Client: The target is the surface antigen-like protein from Emiliania huxleyi.

Target sequence: VPDGVIALEGNAFRDCSALTAVTLPDSLTKIGGSAFSGCSALTAVTLPDSLTKIGGGAFCGLTTVTLPDSLTSIGDQAFDGCDSLTAVTLPGSLTSIGRCAFYCCSALTAVTLPDSL

Starting minibinder: MRFVLLAFIGELEIEEFDAKDIEGAIEEAEKLADEIIREYEPGEFKKEIVQNPKNGNIVAKFYYKDEDGRPLANFLLIRIEN

Predicted starting complex, target first:
Amino acid sequence: VPDGVIALEGNAFRDCSALTAVTLPDSLTKIGGSAFSGCSALTAVTLPDSLTKIGGGAFCGLTTVTLPDSLTSIGDQAFDGCDSLTAVTLPGSLTSIGRCAFYCCSALTAVTLPDSL
Amino acid sequence: MRFVLLAFIGELEIEEFDAKDIEGAIEEAEKLADEIIREYEPGEFKKEIVQNPKNGNIVAKFYYKDEDGRPLANFLLIRIEN
Repeated sequence: VPDGVIALEGNAFRDCSALTAVTLPDSLTKIGGSAFSGCSALTAVTLPDSLTKIGGGAFCGLTTVTLPDSLTSIGDQAFDGCDSLTAVTLPGSLTSIGRCAFYCCSALTAVTLPDSL
Repeated sequence: MRFVLLAFIGELEIEEFDAKDIEGAIEEAEKLADEIIREYEPGEFKKEIVQNPKNGNIVAKFYYKDEDGRPLANFLLIRIEN
């Protein structure tokens, strides 16, 4: 993804099932809905510190994720189907989590809550 | 024992409560989750409660679906260490 991009459009990499890695620019503030839907080979991504919003259905194959402290919103089913994700830490800036955001995270055993919640 | 129920219902809802044991916590969490769902989603729903193994802080996962089997919401019951 080019430097200077501030938002990924909805469906930007939808169904890119061969995608194993992506580099997101430090300018990025938003990941659009379903941006990495169907990217079953994308098991990890580095989310930039400027990111404030993750759209609905954005990810499906992650085994790890680190949510940046700037993140305020997670969309509906944003991590639905991440069935190898074992733990997540919710950032203190988070004010909105969509319906079923971690619905099919069957391996999830731990959630760390921020002190502010 | 202190517990938290996290609700994934379109906004961040957190309910803290005490219970004597895990079974009591699940019963209270189910009651709270049912009340929350009825407030947000009129109509009939189906639910499934899955108890989690003892290798983390998640005690149980609650799945709510409409009559057509579409996901409505889910909840995570979490044990808090004092």

Consultant: All structures and binding changes here are computed, and none has been checked by measurement.

Client: What does p.Glu16Arg + p.Asn52Glu do to the binder?

Consultant: Binder Glu16 has no steady contact, and Asn52 grazes target Leu108 and Thr109 (numbers from 90 up are the target's). The candidate is predicted to bind more tightly and becomes the parent. Glu52 makes no steady contact, but Arg16 hydrogen-bonds to the Leu117 backbone, probably helped by its long reach.

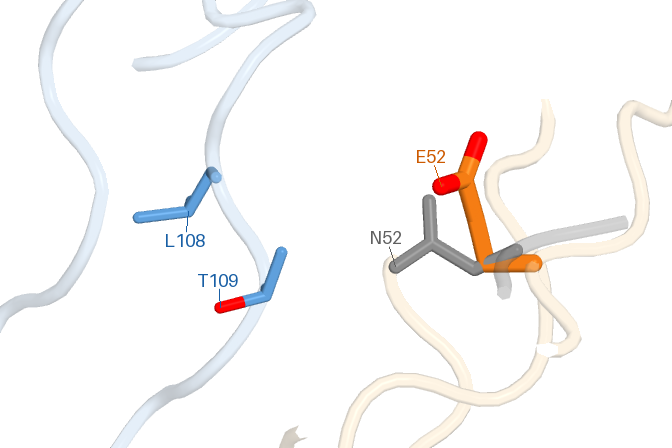
Replacement p.Asn52Glu beside Leu108 and Thr109, with the old side chain gray, the new orange and target residues blue. Dashes in these pictures mark polar contacts in a single prediction; a bond that most other predictions lack is treated as absent in the text.

Client: And p.Phe8Asp + p.Gly10Leu?

Consultant: Phe8, on the first strand, rests against Ile97 and Phe102 and bonds backbone to backbone with Cys100; Gly10 skims Ser96 through Arg99. Predicted binding is weaker. No reliable pose emerges, perhaps because aspartate puts charge on a hydrophobic patch.

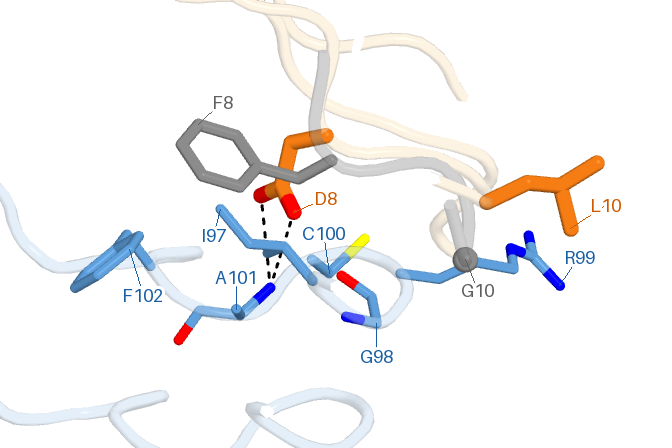
Replacements p.Phe8Asp + p.Gly10Leu near target Ile97, Cys100 and Phe102.

Client: What about p.Glu11Lys + p.Ile58Lys?

Consultant: Both sit in loops and form backbone hydrogen bonds, Glu11 with Ile97 and Ile58 with Thr109. Ile58 also lies along Leu108 through Val111. This candidate is predicted to bind far worse. Its placement is uncertain, but lysine plausibly suits that largely nonpolar stretch poorly.

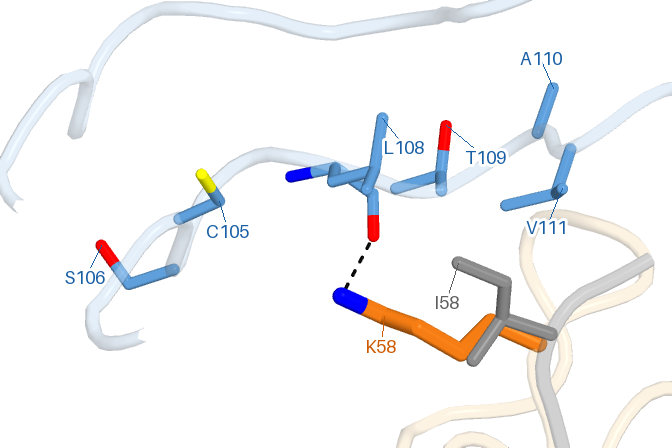
Replacement p.Ile58Lys beside target Leu108 through Val111.

Client: How does p.Leu12Arg + p.Ile58Val fare?

Consultant: Leu12 touches Thr95 and Ile97, and Ile58 covers Leu108 through Val111. Predicted binding is about the same, so the parent stays. Arg12 trades Ile97 for Leu117, while Val58 keeps Thr109, Ala110 and the backbone bond, apparently enough to compensate.

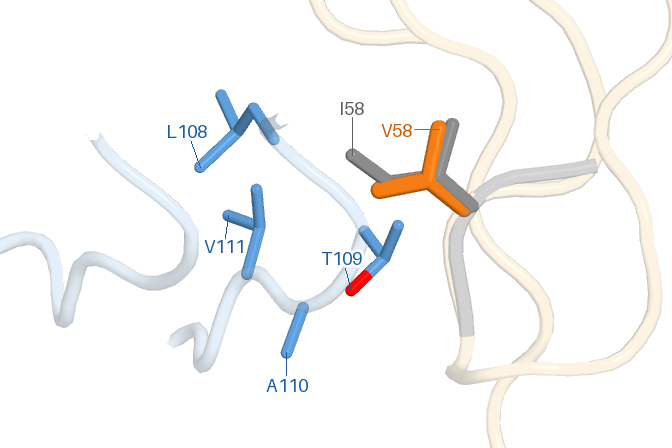
Replacement p.Ile58Val beside target Leu108 through Val111.

Client: What happens with p.Ile9Val + p.Lys54Arg + p.Leu76Phe?

Consultant: Ile9 has a backbone bond to Arg99, Lys54 has no steady partner, and Leu76, on the fifth strand, brushes Leu108 and Val111. The set is predicted to bind better and is carried forward. Val9 loses its bond, but Arg54 bonds to the Ser106 backbone and lies against Ala107 and Thr109. Phe76 meets Phe102, Leu108 and Val111, probably filling that hydrophobic patch more fully.

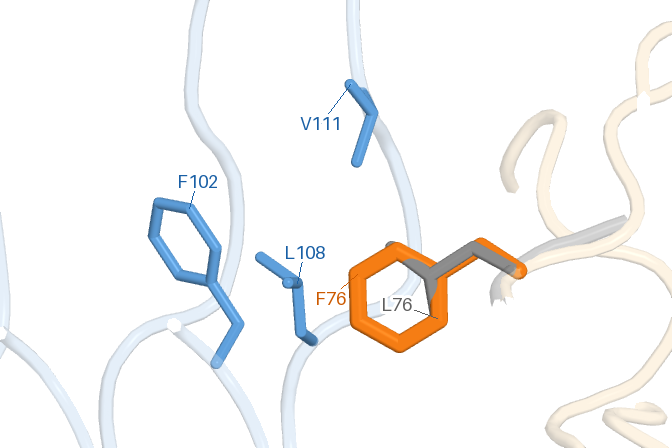
Replacement p.Leu76Phe among target Phe102, Leu108 and Val111.

Client: And p.Gly10Leu + p.Phe76Tyr?

Consultant: Gly10 now shares a backbone bond with Ile97, and Phe76 occupies the patch just described. The pair is predicted to bind more weakly. Tyr76 keeps the packing and bonds to the Phe102 backbone, whereas Leu10 loses its bond. The loop may need glycine's flexibility, or burying the hydroxyl may be costly.

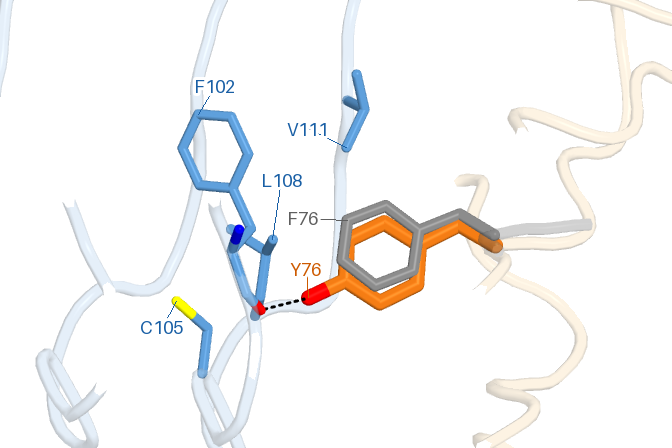
Replacement p.Phe76Tyr among target Phe102, Cys105, Leu108 and Val111.

Client: What of p.Leu12Ala + p.Arg16Lys + p.Asn57His?

Consultant: Leu12 contacts Thr95 and Ile97, Arg16 holds Leu117, and Asn57 bonds to the backbone at Thr109 and Val111. Much weaker binding is predicted. Without a dependable pose the cause is unclear, though both edges of the interface are disturbed.

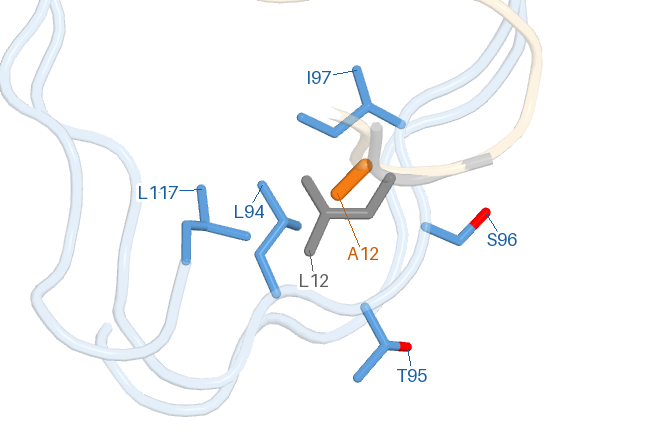
Replacement p.Leu12Ala near target Thr95, Ile97 and Leu117.

Client: How about p.Val4Asp + p.Glu52Asn + p.Ile58Met + p.Asn74Phe?

Consultant: Val4 touches Leu113, Glu52 now touches Thr109, Ile58 spans Leu108 through Val111, and Asn74 meets Tyr103. The candidate is predicted to bind worse. Phe74 gains Arg99, Cys100 and Phe102, but Asp4 and Asn52 hardly engage, and Met58 loses Ala110 and Val111. Phe8 also loses Cys100 and Phe102, possibly displaced by the new ring.

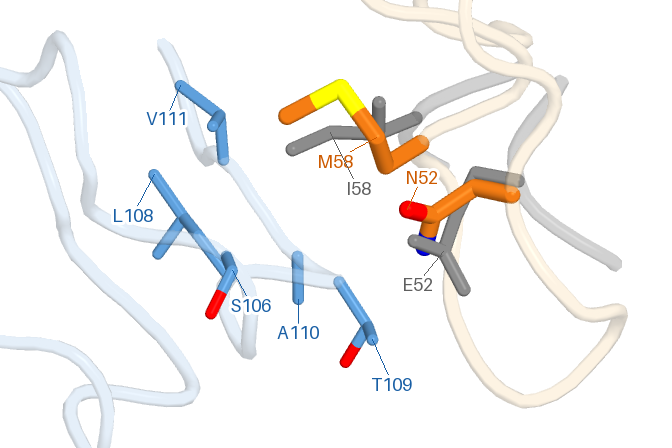
Replacements p.Glu52Asn + p.Ile58Met near target Leu108 through Val111.

Client: And p.Glu52Asp + p.Ile58Leu + p.Lys61Arg?

Consultant: Glu52 and Ile58 flank Thr109, while Lys61, on the fourth strand, bonds to the backbone of Cys105, Ser106 and Leu108. Little change is predicted, and the parent remains. Asp52 and Leu58 touch less, but Arg61 preserves those bonds, suggesting that either positive side chain can serve.

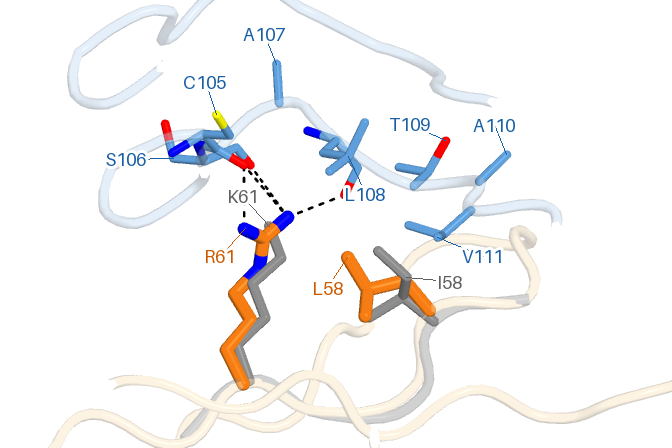
Replacements p.Ile58Leu + p.Lys61Arg beside target Cys105 through Val111.

Client: What does p.Glu27Lys + p.Asn55Pro + p.Leu72Phe + p.Ile78Leu do?

Consultant: Helical Glu27 has no steady contact, Asn55 has a backbone bond to Thr109, Leu72 grazes Arg99 and Cys100, and Ile78 touches Val111. Tighter binding is predicted, making this the parent. Only position 78 adds a contact, reaching Leu113. That may help, as may proline stiffening its loop.

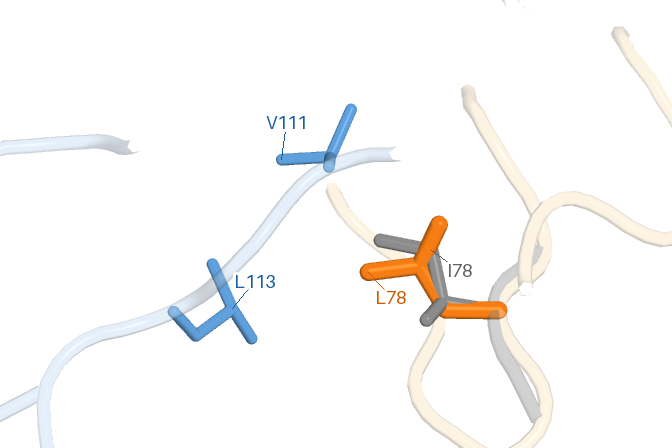
Replacement p.Ile78Leu beside target Val111 and Leu113.

Client: And p.Tyr40Arg + p.Arg54Glu + p.Tyr63Ile?

Consultant: Tyr40 has no steady partner, Arg54 engages Ser106, Ala107 and Thr109, and Tyr63 leans on Tyr103. These are predicted to bind worse. Ile63 still reaches Tyr103, but Glu54 lets go, and its neighbors lose Thr109 contacts. Glutamate cannot donate a hydrogen bond to a backbone carbonyl, which probably matters.

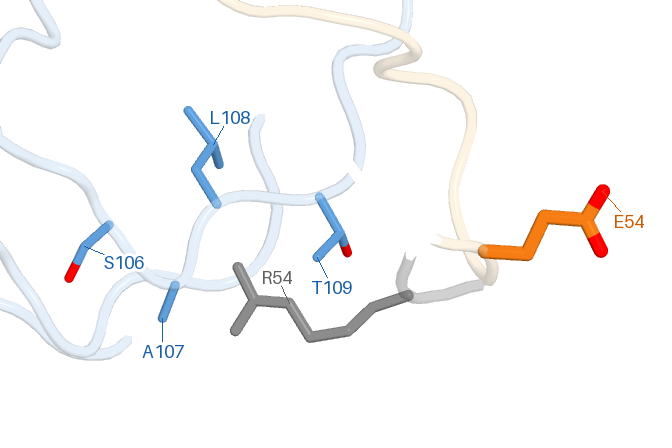
Replacement p.Arg54Glu near target Ser106 through Thr109.

Client: What about p.Leu12Ala + p.Phe72Ile?

Consultant: Leu12 rests on Thr95 and Ile97; Phe72 skims Arg99 and Cys100. The pair is predicted to bind more weakly. The partners are unchanged and offer no explanation, though smaller side chains may bury less surface.

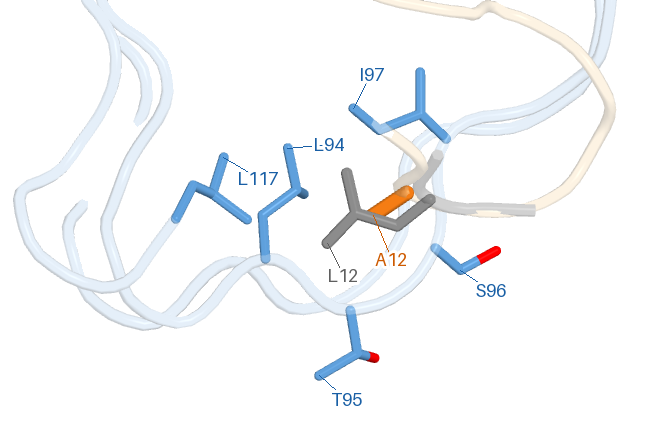
Replacement p.Leu12Ala near target Leu94 through Ile97 and Leu117.

Client: And p.Leu12Glu + p.Arg16Leu + p.Glu52Asp?

Consultant: Leu12 has those same partners, Arg16 bonds to Leu117, and Glu52 touches Thr109. Here the prediction is weaker binding. Glu12 and Asp52 make only glancing contact, and Leu16 has no side-chain donor. Glu11 also loses its Ile97 bond, so that edge probably loosens.

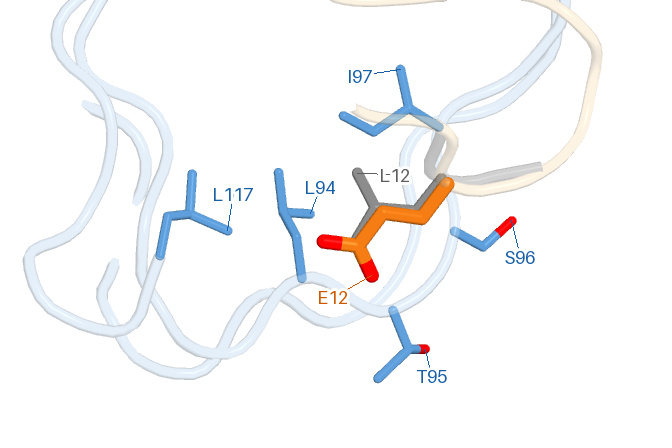
Replacement p.Leu12Glu near target Leu94, Thr95, Ile97 and Leu117.

Client: How does p.Arg54Lys + p.Ile58Leu + p.Phe72Leu fare?

Consultant: Arg54 and Ile58 together cover Ser106 through Val111, with Phe72 just reaching Arg99 and Cys100. The candidate is predicted to bind worse. Leu72 gains a backbone bond to Arg99, but Lys54 keeps only Thr109, and Leu58 loses Ala110 and Val111. Since Leu58 was tolerated earlier, charge alone may be insufficient at 54.

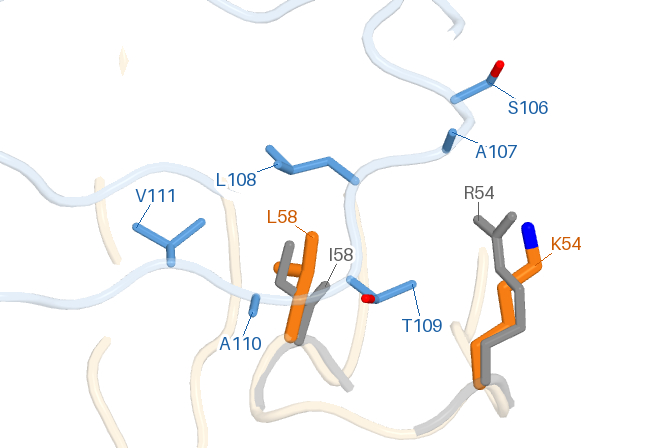
Replacements p.Arg54Lys + p.Ile58Leu beside target Ser106 through Val111.

Client: What of p.Gly10Asp + p.Asn57Met + p.Lys65Ile + p.Asn74Ile?

Consultant: Gly10 bonds to Ile97 and Asn57 to Thr109 and Val111; Asn74 meets Tyr103, which Lys65 brushes. This set is predicted to bind far more weakly. No trustworthy pose results, though disrupting both bonded loops is a plausible cause.

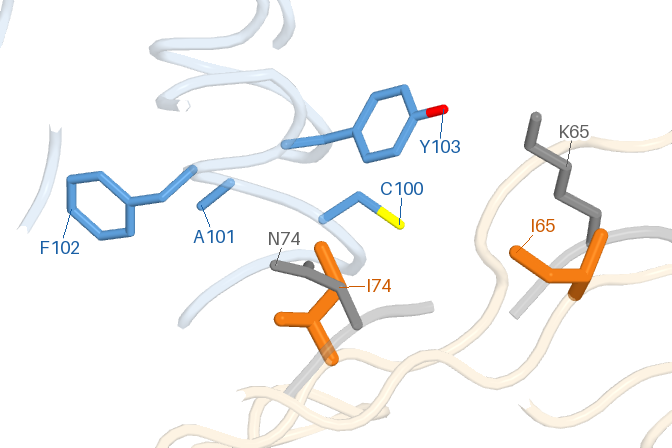
Replacements p.Lys65Ile + p.Asn74Ile near target Cys100 through Tyr103.

Client: And p.Phe8Tyr + p.Glu11Ser + p.Lys61Pro + p.Leu78Val?

Consultant: Phe8 sits on Ile97 and Phe102, Glu11 bonds to Ile97, Lys61 holds the backbone around Ser106, and Leu78 covers Val111 and Leu113. Predicted binding is much worse, with no credible pose. Proline is one suspect, since it removes lysine's amino group and can distort a strand.

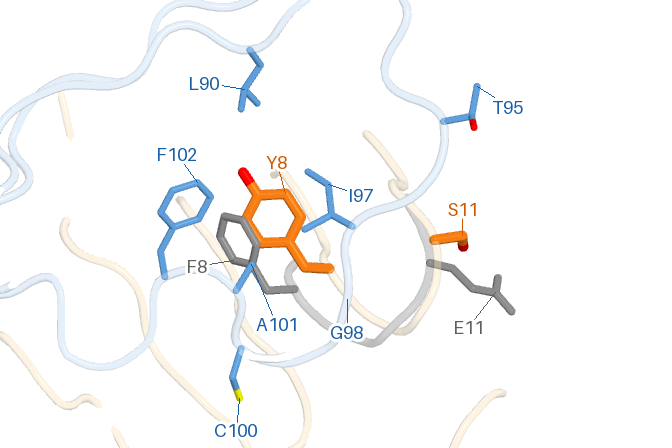
Replacements p.Phe8Tyr + p.Glu11Ser near target Ile97, Cys100 and Phe102.

Client: What happens with p.Asn57Phe + p.Asn74Trp + p.Phe76Tyr?

Consultant: Asn57 bonds to Thr109 and Val111, Asn74 touches Tyr103, and Phe76 nestles among Phe102, Leu108 and Val111. The candidate is predicted to bind far worse. Its pose is unresolved, but the bulkier side chains may crowd the interface.

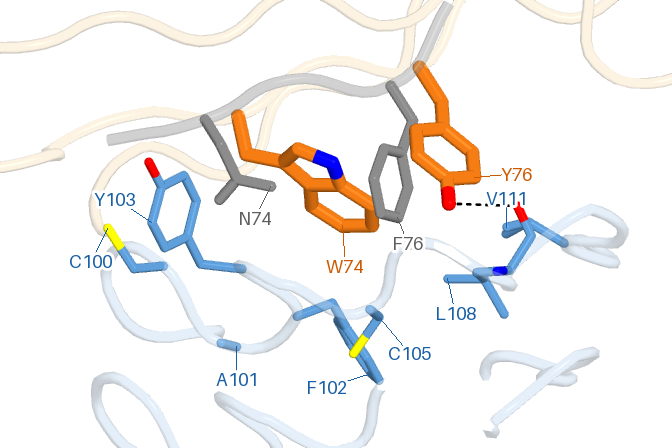
Replacements p.Asn74Trp + p.Phe76Tyr near target Phe102, Tyr103, Leu108 and Val111.

Client: And p.Glu41Tyr + p.Arg79Leu?

Consultant: Neither loop residue Glu41 nor strand residue Arg79 steadily touches the target in the parent. The pair is predicted to bind more tightly and is kept. The new residues make no steady contact either, so the interface does not explain the gain.

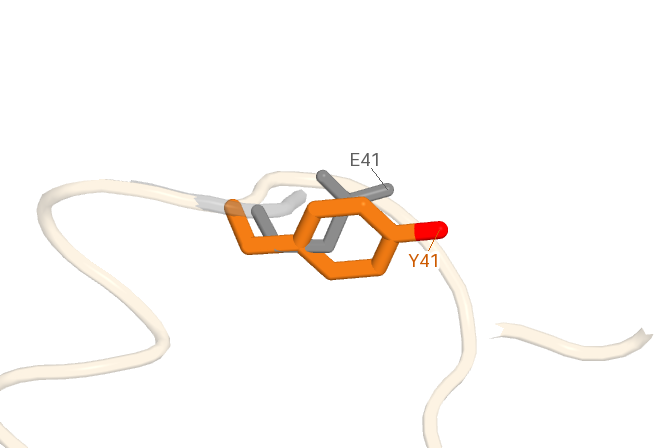
Replacement p.Glu41Tyr, with no target residue close enough to draw.

Client: Which design is best overall?

Consultant: That last candidate, predicted to bind far better than the start, with a confidently modelled interface. Its sequence is: MRFVLLAFVGELEIERFDAKDIEGAIKEAEKLADEIIREYYPGEFKKEIVQEPRPGNIVAKFYYKDEDGRPFANFFLLLIEN

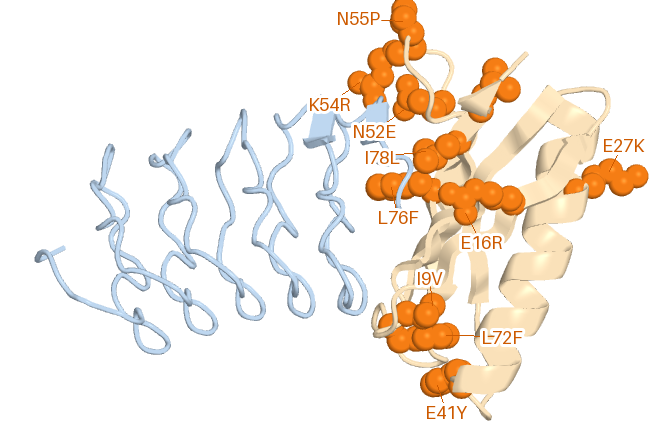
The final complex, with the target pale blue, the binder pale orange and side chains that differ from the start as orange spheres.

Client: What does this target want from a binder?

Consultant: The predictions favor hydrophobic coverage edged by hydrogen bonds to the target's backbone. Binder Phe8 and Leu12 cover target Ile97, while Phe76, Leu78 and an aliphatic residue at 58 cover Phe102, Leu108, Val111 and Leu113. Tyr63 and Asn74 meet Tyr103. The bonds call for arginine at 16 and 54, lysine or arginine at 61, Gly10 and Asn57.

Candidates are predicted to bind worse with acids at 4, 8, 12 or 54, lysine at 58, proline at 61, tyrosine at 76, bulk at 74, or any tested replacement of Gly10 or Asn57. Replacements always came in groups, so each single-position preference is an inference.